Q: The target is a bacterial type 1 fimbrial protein: MNGNAANPTVLLPAVSSTVLTSAGATAGTTSFTVGVSGCVAPTTTTQAIKTVFVGNQVTAAGNLGNTGTATNVALQLLDPATPTVPFNLGNAGGYAASGLTLPVGATSASHDFAVQYISEPGGATAGSVLGSVQYAVSYL

The starting binder is a nanobody, numbered sequentially rather than by an antibody scheme: EVQLQASGGGLVQAGGSLRLSCAASRSLSDFYPMGWYRQAPGKQRELVASIFNDDYEYYPDSVKGRFAISRDNAENTVYLQMNSLKPEDTAVYYCNTRDRRYGDFWGQGTQVTVSS

How does it sit?

A: All structures and binding effects here come from prediction, not experiment. The binder's CDR2 lies across the target's Thr26 to Ser31 stretch and its Pro80 to Pro83 loop. Binder residues Phe52, Tyr56 and Tyr58 supply packing, while Asn53 and Asp54 hydrogen-bond to target backbone. From CDR1, Pro33 meets the target's Pro83, and from CDR3, Arg98 reaches Thr84.

Q: What does changing the binder's tyrosine 32 to asparagine do?

A: It is predicted to strengthen binding. This CDR1 tyrosine has no steady contact, whereas the short amide hydrogen-bonds to the target's Thr26. That probably helps, though neighboring contacts shift too. The mutant becomes the parent sequence.

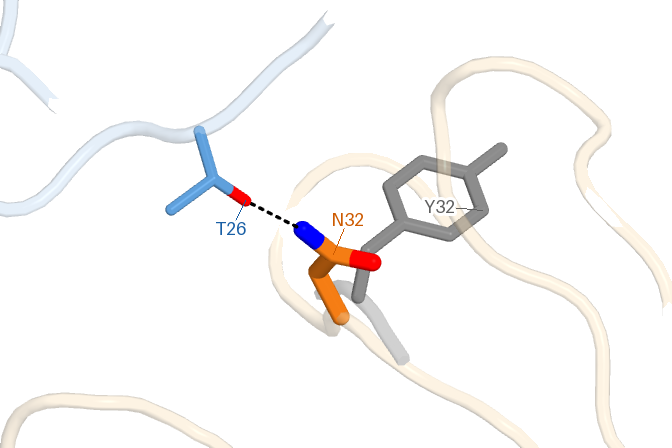
Tyrosine 32 to asparagine beside target Thr26, with the old side chain gray, the new one orange and target residues blue. Dashes in these pictures mark polar contacts in a single prediction; the text goes by what most predictions agree on, which may be fewer bonds.

Q: And tyrosine 56 to isoleucine, in CDR2?

A: The calculation strongly disfavors it. The tyrosine packs against the target's Thr29 and Pro80 and hydrogen-bonds to Ser31, while the mutant has no reliable placement. A branched chain may be a poor substitute for a flat ring.

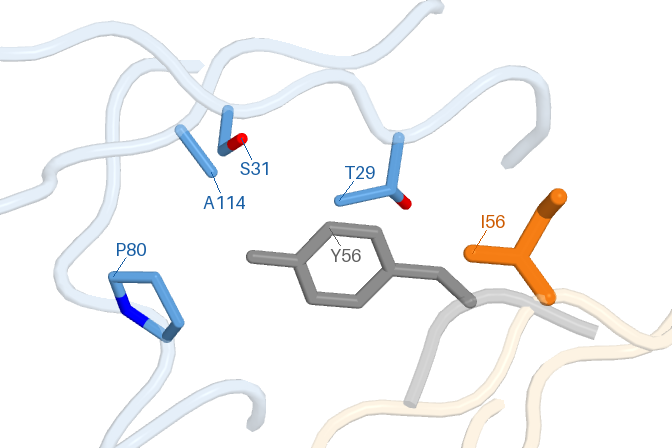
Tyrosine 56 to isoleucine, with target Thr29, Ser31, Pro80 and Ala114.

Q: What about aspartate 104 to glutamate, in CDR3?

A: Predicted binding is essentially unchanged. Aspartate only grazes the target's Thr84, and the longer glutamate hydrogen-bonds to it, but the binder's Arg100 loses contact with Ala23. The parent sequence stays.

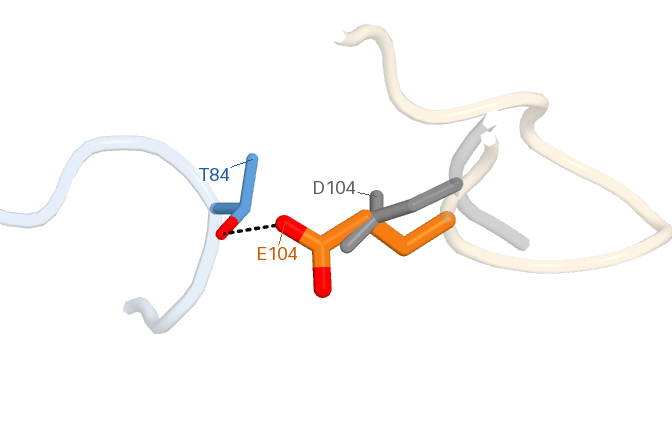
Aspartate 104 to glutamate beside target Thr84.

Q: How does proline 33 to valine fare?

A: The calculation favors it, so it is carried forward. Valine keeps proline's packing on the target's Pro83 but gives up Thr84. Next door, the binder's Asn32 gains hydrogen bonds to the backbone of Gly24 and Thr26, perhaps because CDR1 settles differently without proline's constraint. Elsewhere, the binder's Tyr56 loses its bond to Ser31.

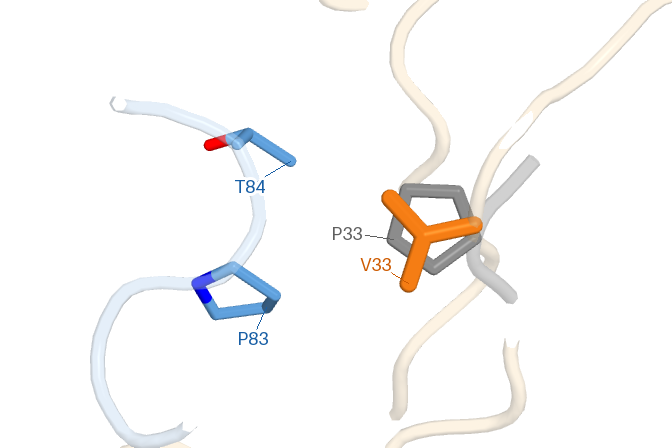
Proline 33 to valine, with target Pro83 and Thr84.

Q: Tyrosine 56 to phenylalanine?

A: The calculation is indifferent, and tyrosine stays. Both rings pack on the target's Thr29, Ser31 and Pro80, which suggests that the hydroxyl adds little.

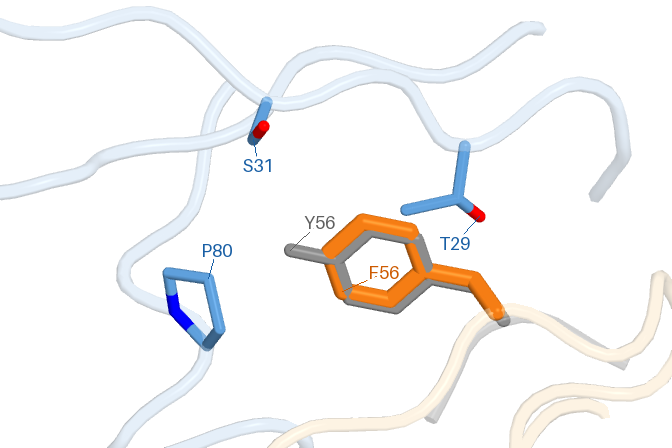
Tyrosine 56 to phenylalanine, with target Thr29, Ser31 and Pro80.

Q: What happens with serine 50 to tryptophan, in CDR2?

A: It is predicted to weaken binding sharply. The serine lightly brushes the target's Pro80 and Pro83, and with tryptophan no dependable complex emerges. There is probably too little room for so large a side chain.

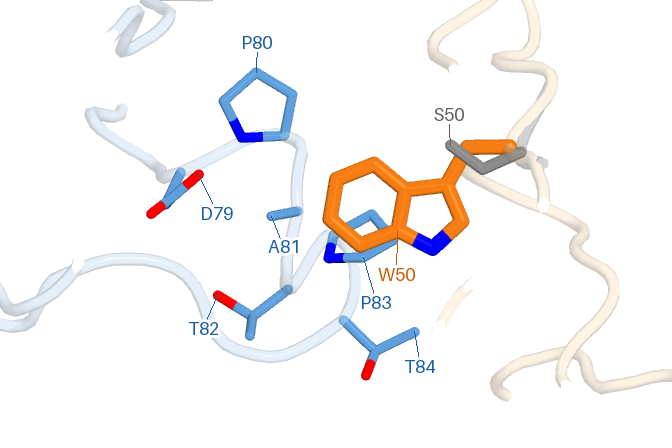
Serine 50 to tryptophan, laid onto the parent's pose, with target Asp79, Pro80, Ala81, Thr82, Pro83 and Thr84.

Q: And aspartate 104 to glutamate, now with Val33 in place?

A: Again the predicted effect is neutral. Glutamate turns a glancing contact with the target's Thr84 into packing and a hydrogen bond, and the binder's Arg100 picks up Ser22. Added contacts need not improve a design, and the change is left out.

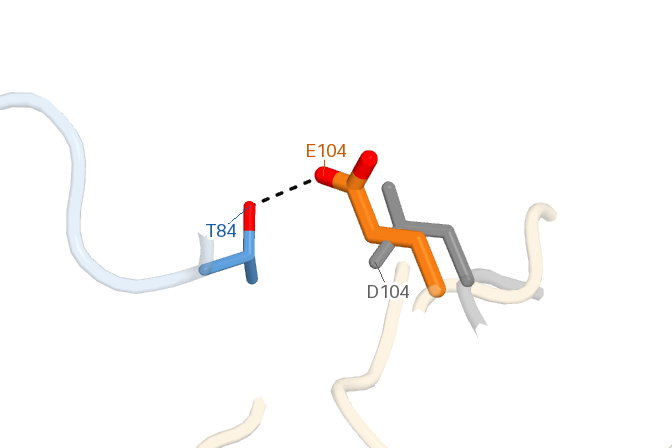
Aspartate 104 to glutamate next to target Thr84.

Q: What of tyrosine 58 to glutamine?

A: This mutant is heavily disfavored by the calculation. The CDR2 tyrosine rests on the target's Pro80 and Ala81, and with glutamine the binder's placement becomes uncertain. A flexible polar chain presumably suits that nonpolar patch poorly.

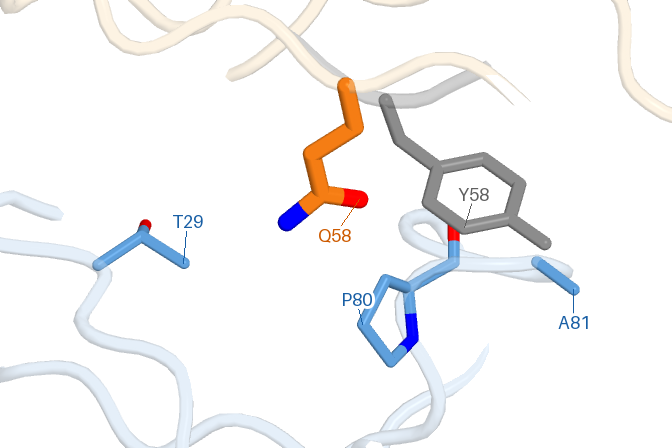
Tyrosine 58 to glutamine, with target Thr29, Pro80 and Ala81.

Q: Suppose asparagine 53 to serine comes with tyrosine 56 to phenylalanine?

A: Together they leave predicted binding about the same, and neither is kept. Serine preserves asparagine's hydrogen bond to the backbone of the target's Thr26, and phenylalanine preserves the packing on Thr29, Ser31 and Pro80.

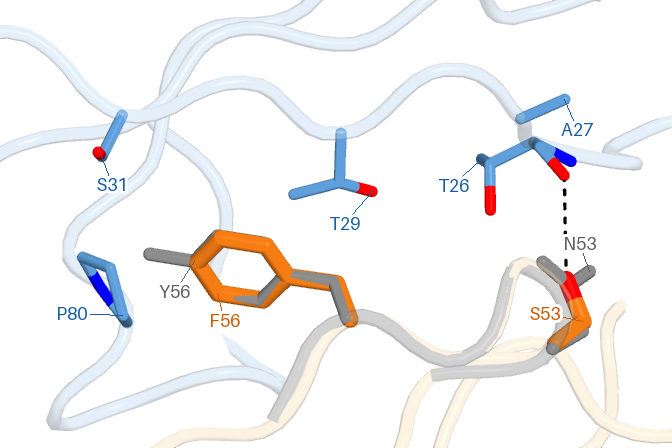
Asparagine 53 to serine and tyrosine 56 to phenylalanine, with target Thr26, Ala27, Thr29, Ser31 and Pro80.

Q: Tyrosine 56 to histidine?

A: Much weaker binding is predicted. Histidine still meets the target's Thr29 but loses Ser31 and Pro80, and the binder's Asp54 drops a hydrogen bond to Thr29. The smaller, more polar ring seems unable to bridge the two target segments.

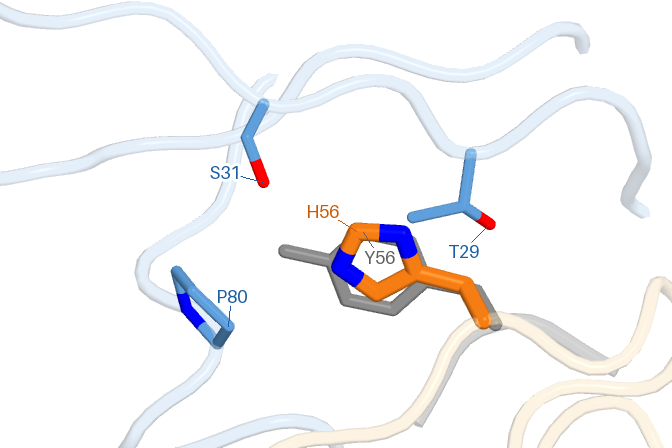
Tyrosine 56 to histidine, with target Thr29, Ser31 and Pro80.

Q: How about tyrosine 56 to tryptophan with arginine 98 to alanine?

A: The pair is disfavored by the calculation. Tryptophan keeps the target's Thr29 and Pro80 but misses Ser31. Alanine touches Thr84 without arginine's backbone hydrogen bond, although the binder's Asp104 now bonds to that threonine. Either change, or both, could be responsible.

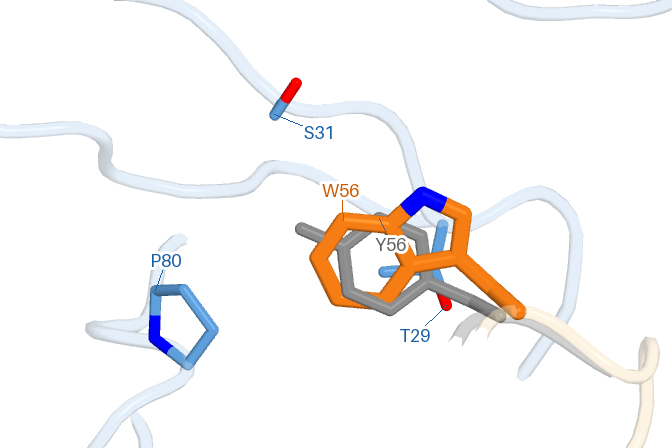
Tyrosine 56 to tryptophan, with target Thr29, Ser31 and Pro80.

Q: And tyrosine 58 to alanine?

A: That is predicted to weaken binding. Alanine retains the target's Pro80 but loses Ala81, consistent with this patch needing a broad ring. The contacts do not explain why it costs less than glutamine.

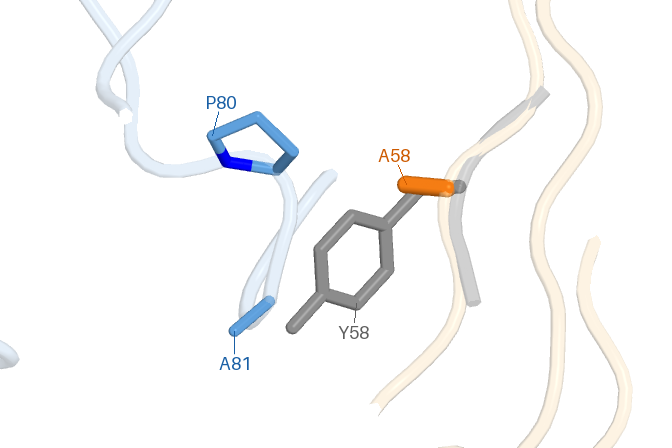
Tyrosine 58 to alanine, with target Pro80 and Ala81.

Q: What about phenylalanine 52 to isoleucine plus tyrosine 56 to asparagine?

A: The calculation disfavors this by a wide margin and finds no convincing arrangement. In the parent sequence, Phe52 packs on the target's Thr29, Leu78 and Pro83, and Tyr56 covers Thr29, Ser31 and Pro80. Removing both rings probably strips away central packing, but their separate costs are unknown.

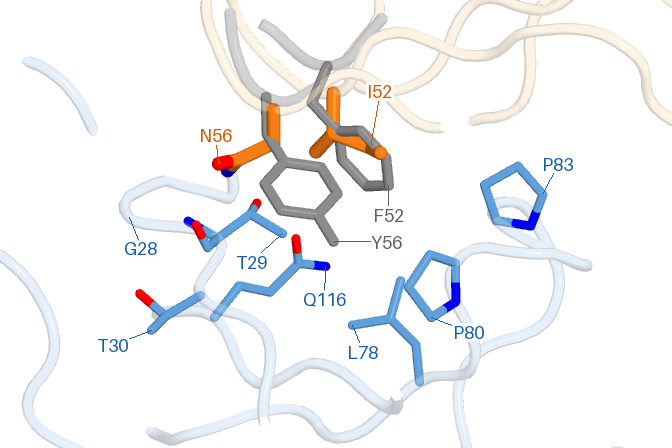
Phenylalanine 52 to isoleucine and tyrosine 56 to asparagine, laid onto the parent's pose, with target Gly28, Thr29, Thr30, Leu78, Pro80, Pro83 and Gln116.

Q: Aspartate 54 to alanine, also in CDR2?

A: Binding is predicted to weaken. Aspartate packs on the target's Ala27 and hydrogen-bonds to the backbone of Gly28 and Thr29, as well as Thr29's side chain. Alanine's methyl group cannot make those bonds and merely skims Gly28.

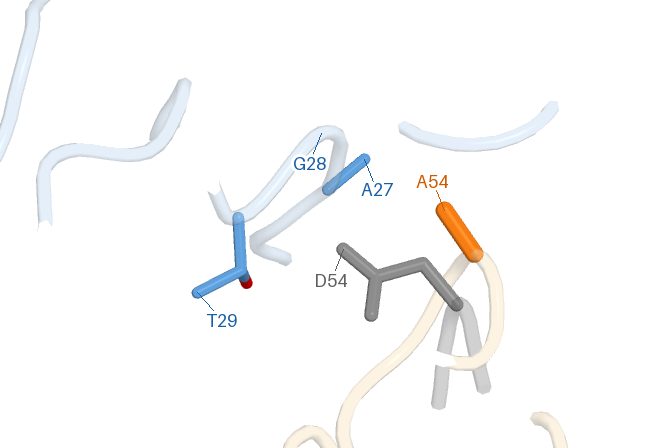
Aspartate 54 to alanine, with target Ala27, Gly28 and Thr29.

Q: And aspartate 54 to leucine?

A: It too is disfavored by the calculation. Leucine packs on the target's Val15, Val19 and Ala27 but forfeits the hydrogen bonds, while the binder's Val33 and Tyr56 lose Pro83 and Pro80, respectively. Nonpolar bulk apparently cannot replace that polar anchor.

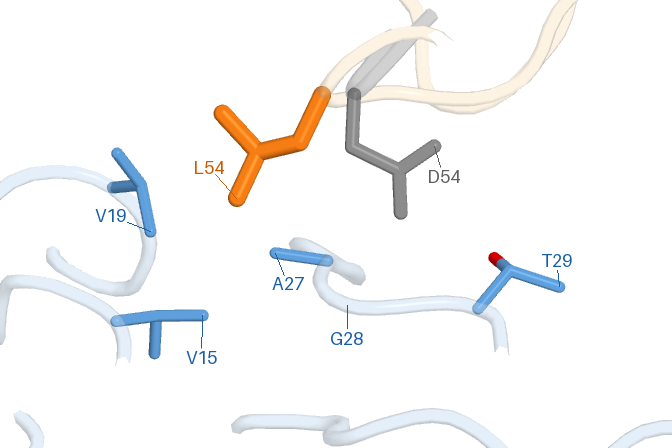
Aspartate 54 to leucine, with target Val15, Val19, Ala27, Gly28 and Thr29.

Q: What does tyrosine 58 to tryptophan do alongside arginine 98 to histidine?

A: The combination is predicted to strengthen binding and becomes the parent sequence. Tryptophan takes over the packing on the target's Pro80 and Ala81, and histidine stays against Thr84 without arginine's hydrogen bond. The binder's Tyr56 regains its bond to Ser31, and Arg100 and Asp104 add packing on Ser22 and Thr84, respectively. The broader ring may help, but neither change can be credited alone.

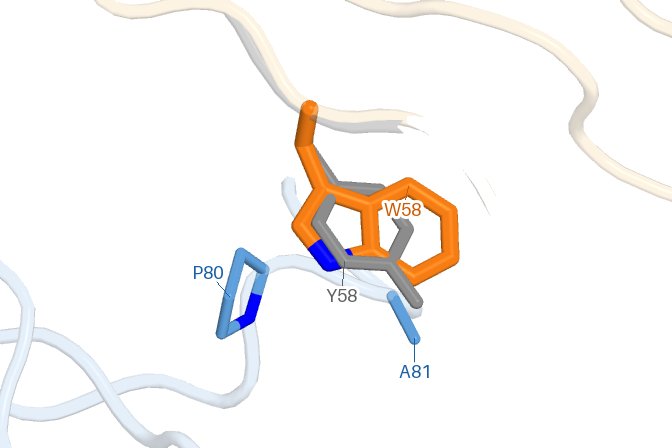
Tyrosine 58 to tryptophan, with target Pro80 and Ala81.

Q: In that background, what about tyrosine 56 to phenylalanine?

A: The calculation sees no real difference, so tyrosine remains. Phenylalanine packs on the target's Thr29 and Ser31, giving up Pro80 and the hydrogen bond to Ser31. The hydroxyl again looks dispensable.

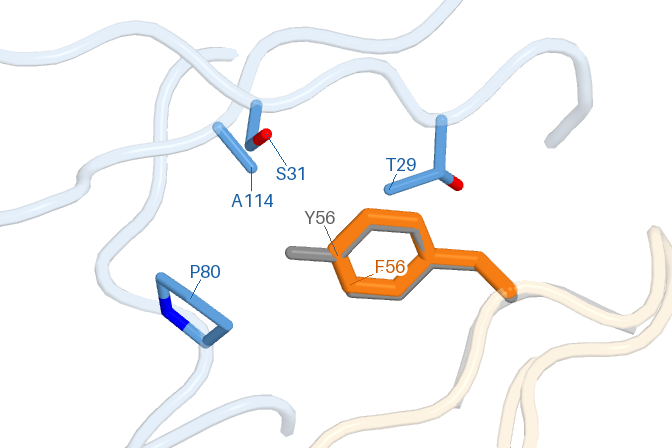
Tyrosine 56 to phenylalanine, with target Thr29, Ser31, Pro80 and Ala114.

Q: Which design is best overall?

A: The one combining tyrosine 32 to asparagine, proline 33 to valine, tyrosine 58 to tryptophan and arginine 98 to histidine. The calculation favors it far above the start and models its interface confidently. Its sequence is: EVQLQASGGGLVQAGGSLRLSCAASRSLSDFNVMGWYRQAPGKQRELVASIFNDDYEWYPDSVKGRFAISRDNAENTVYLQMNSLKPEDTAVYYCNTHDRRYGDFWGQGTQVTVSS

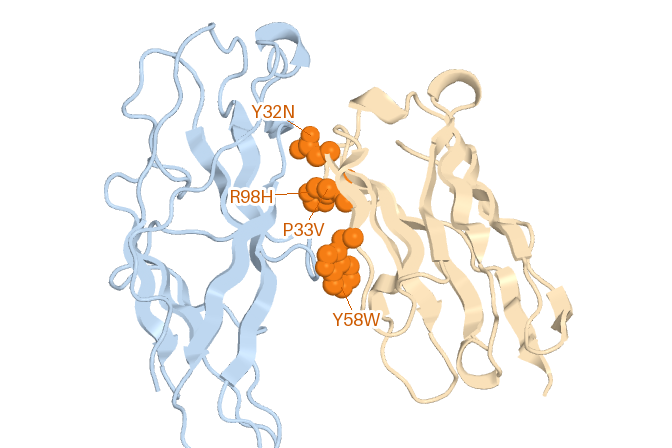
The final complex, with the target pale blue, the binder pale orange and side chains differing from the start as orange spheres.

Q: What does this target want from a binder?

A: The predictions favor aromatic packing flanked by short polar side chains. At binder position 56, that means tyrosine or phenylalanine against the target's Thr29 and Ser31, and at 58, tyrosine or tryptophan over Pro80 and Ala81. Phe52 spans Thr29, Leu78 and Pro83, though its importance is never isolated.

The target's Gly24 to Thr29 stretch offers hydrogen bonds, suited to the binder's Asn32, Asp54, and asparagine or serine at 53. Valine is favored over proline at 33. Near the target's Thr84, position 104 accepts either acidic residue, and histidine fits at 98 when paired with Trp58.

The predictions argue against tryptophan at 50, nonpolar replacements at 54, isoleucine or histidine at 56, and giving up the ring at 58.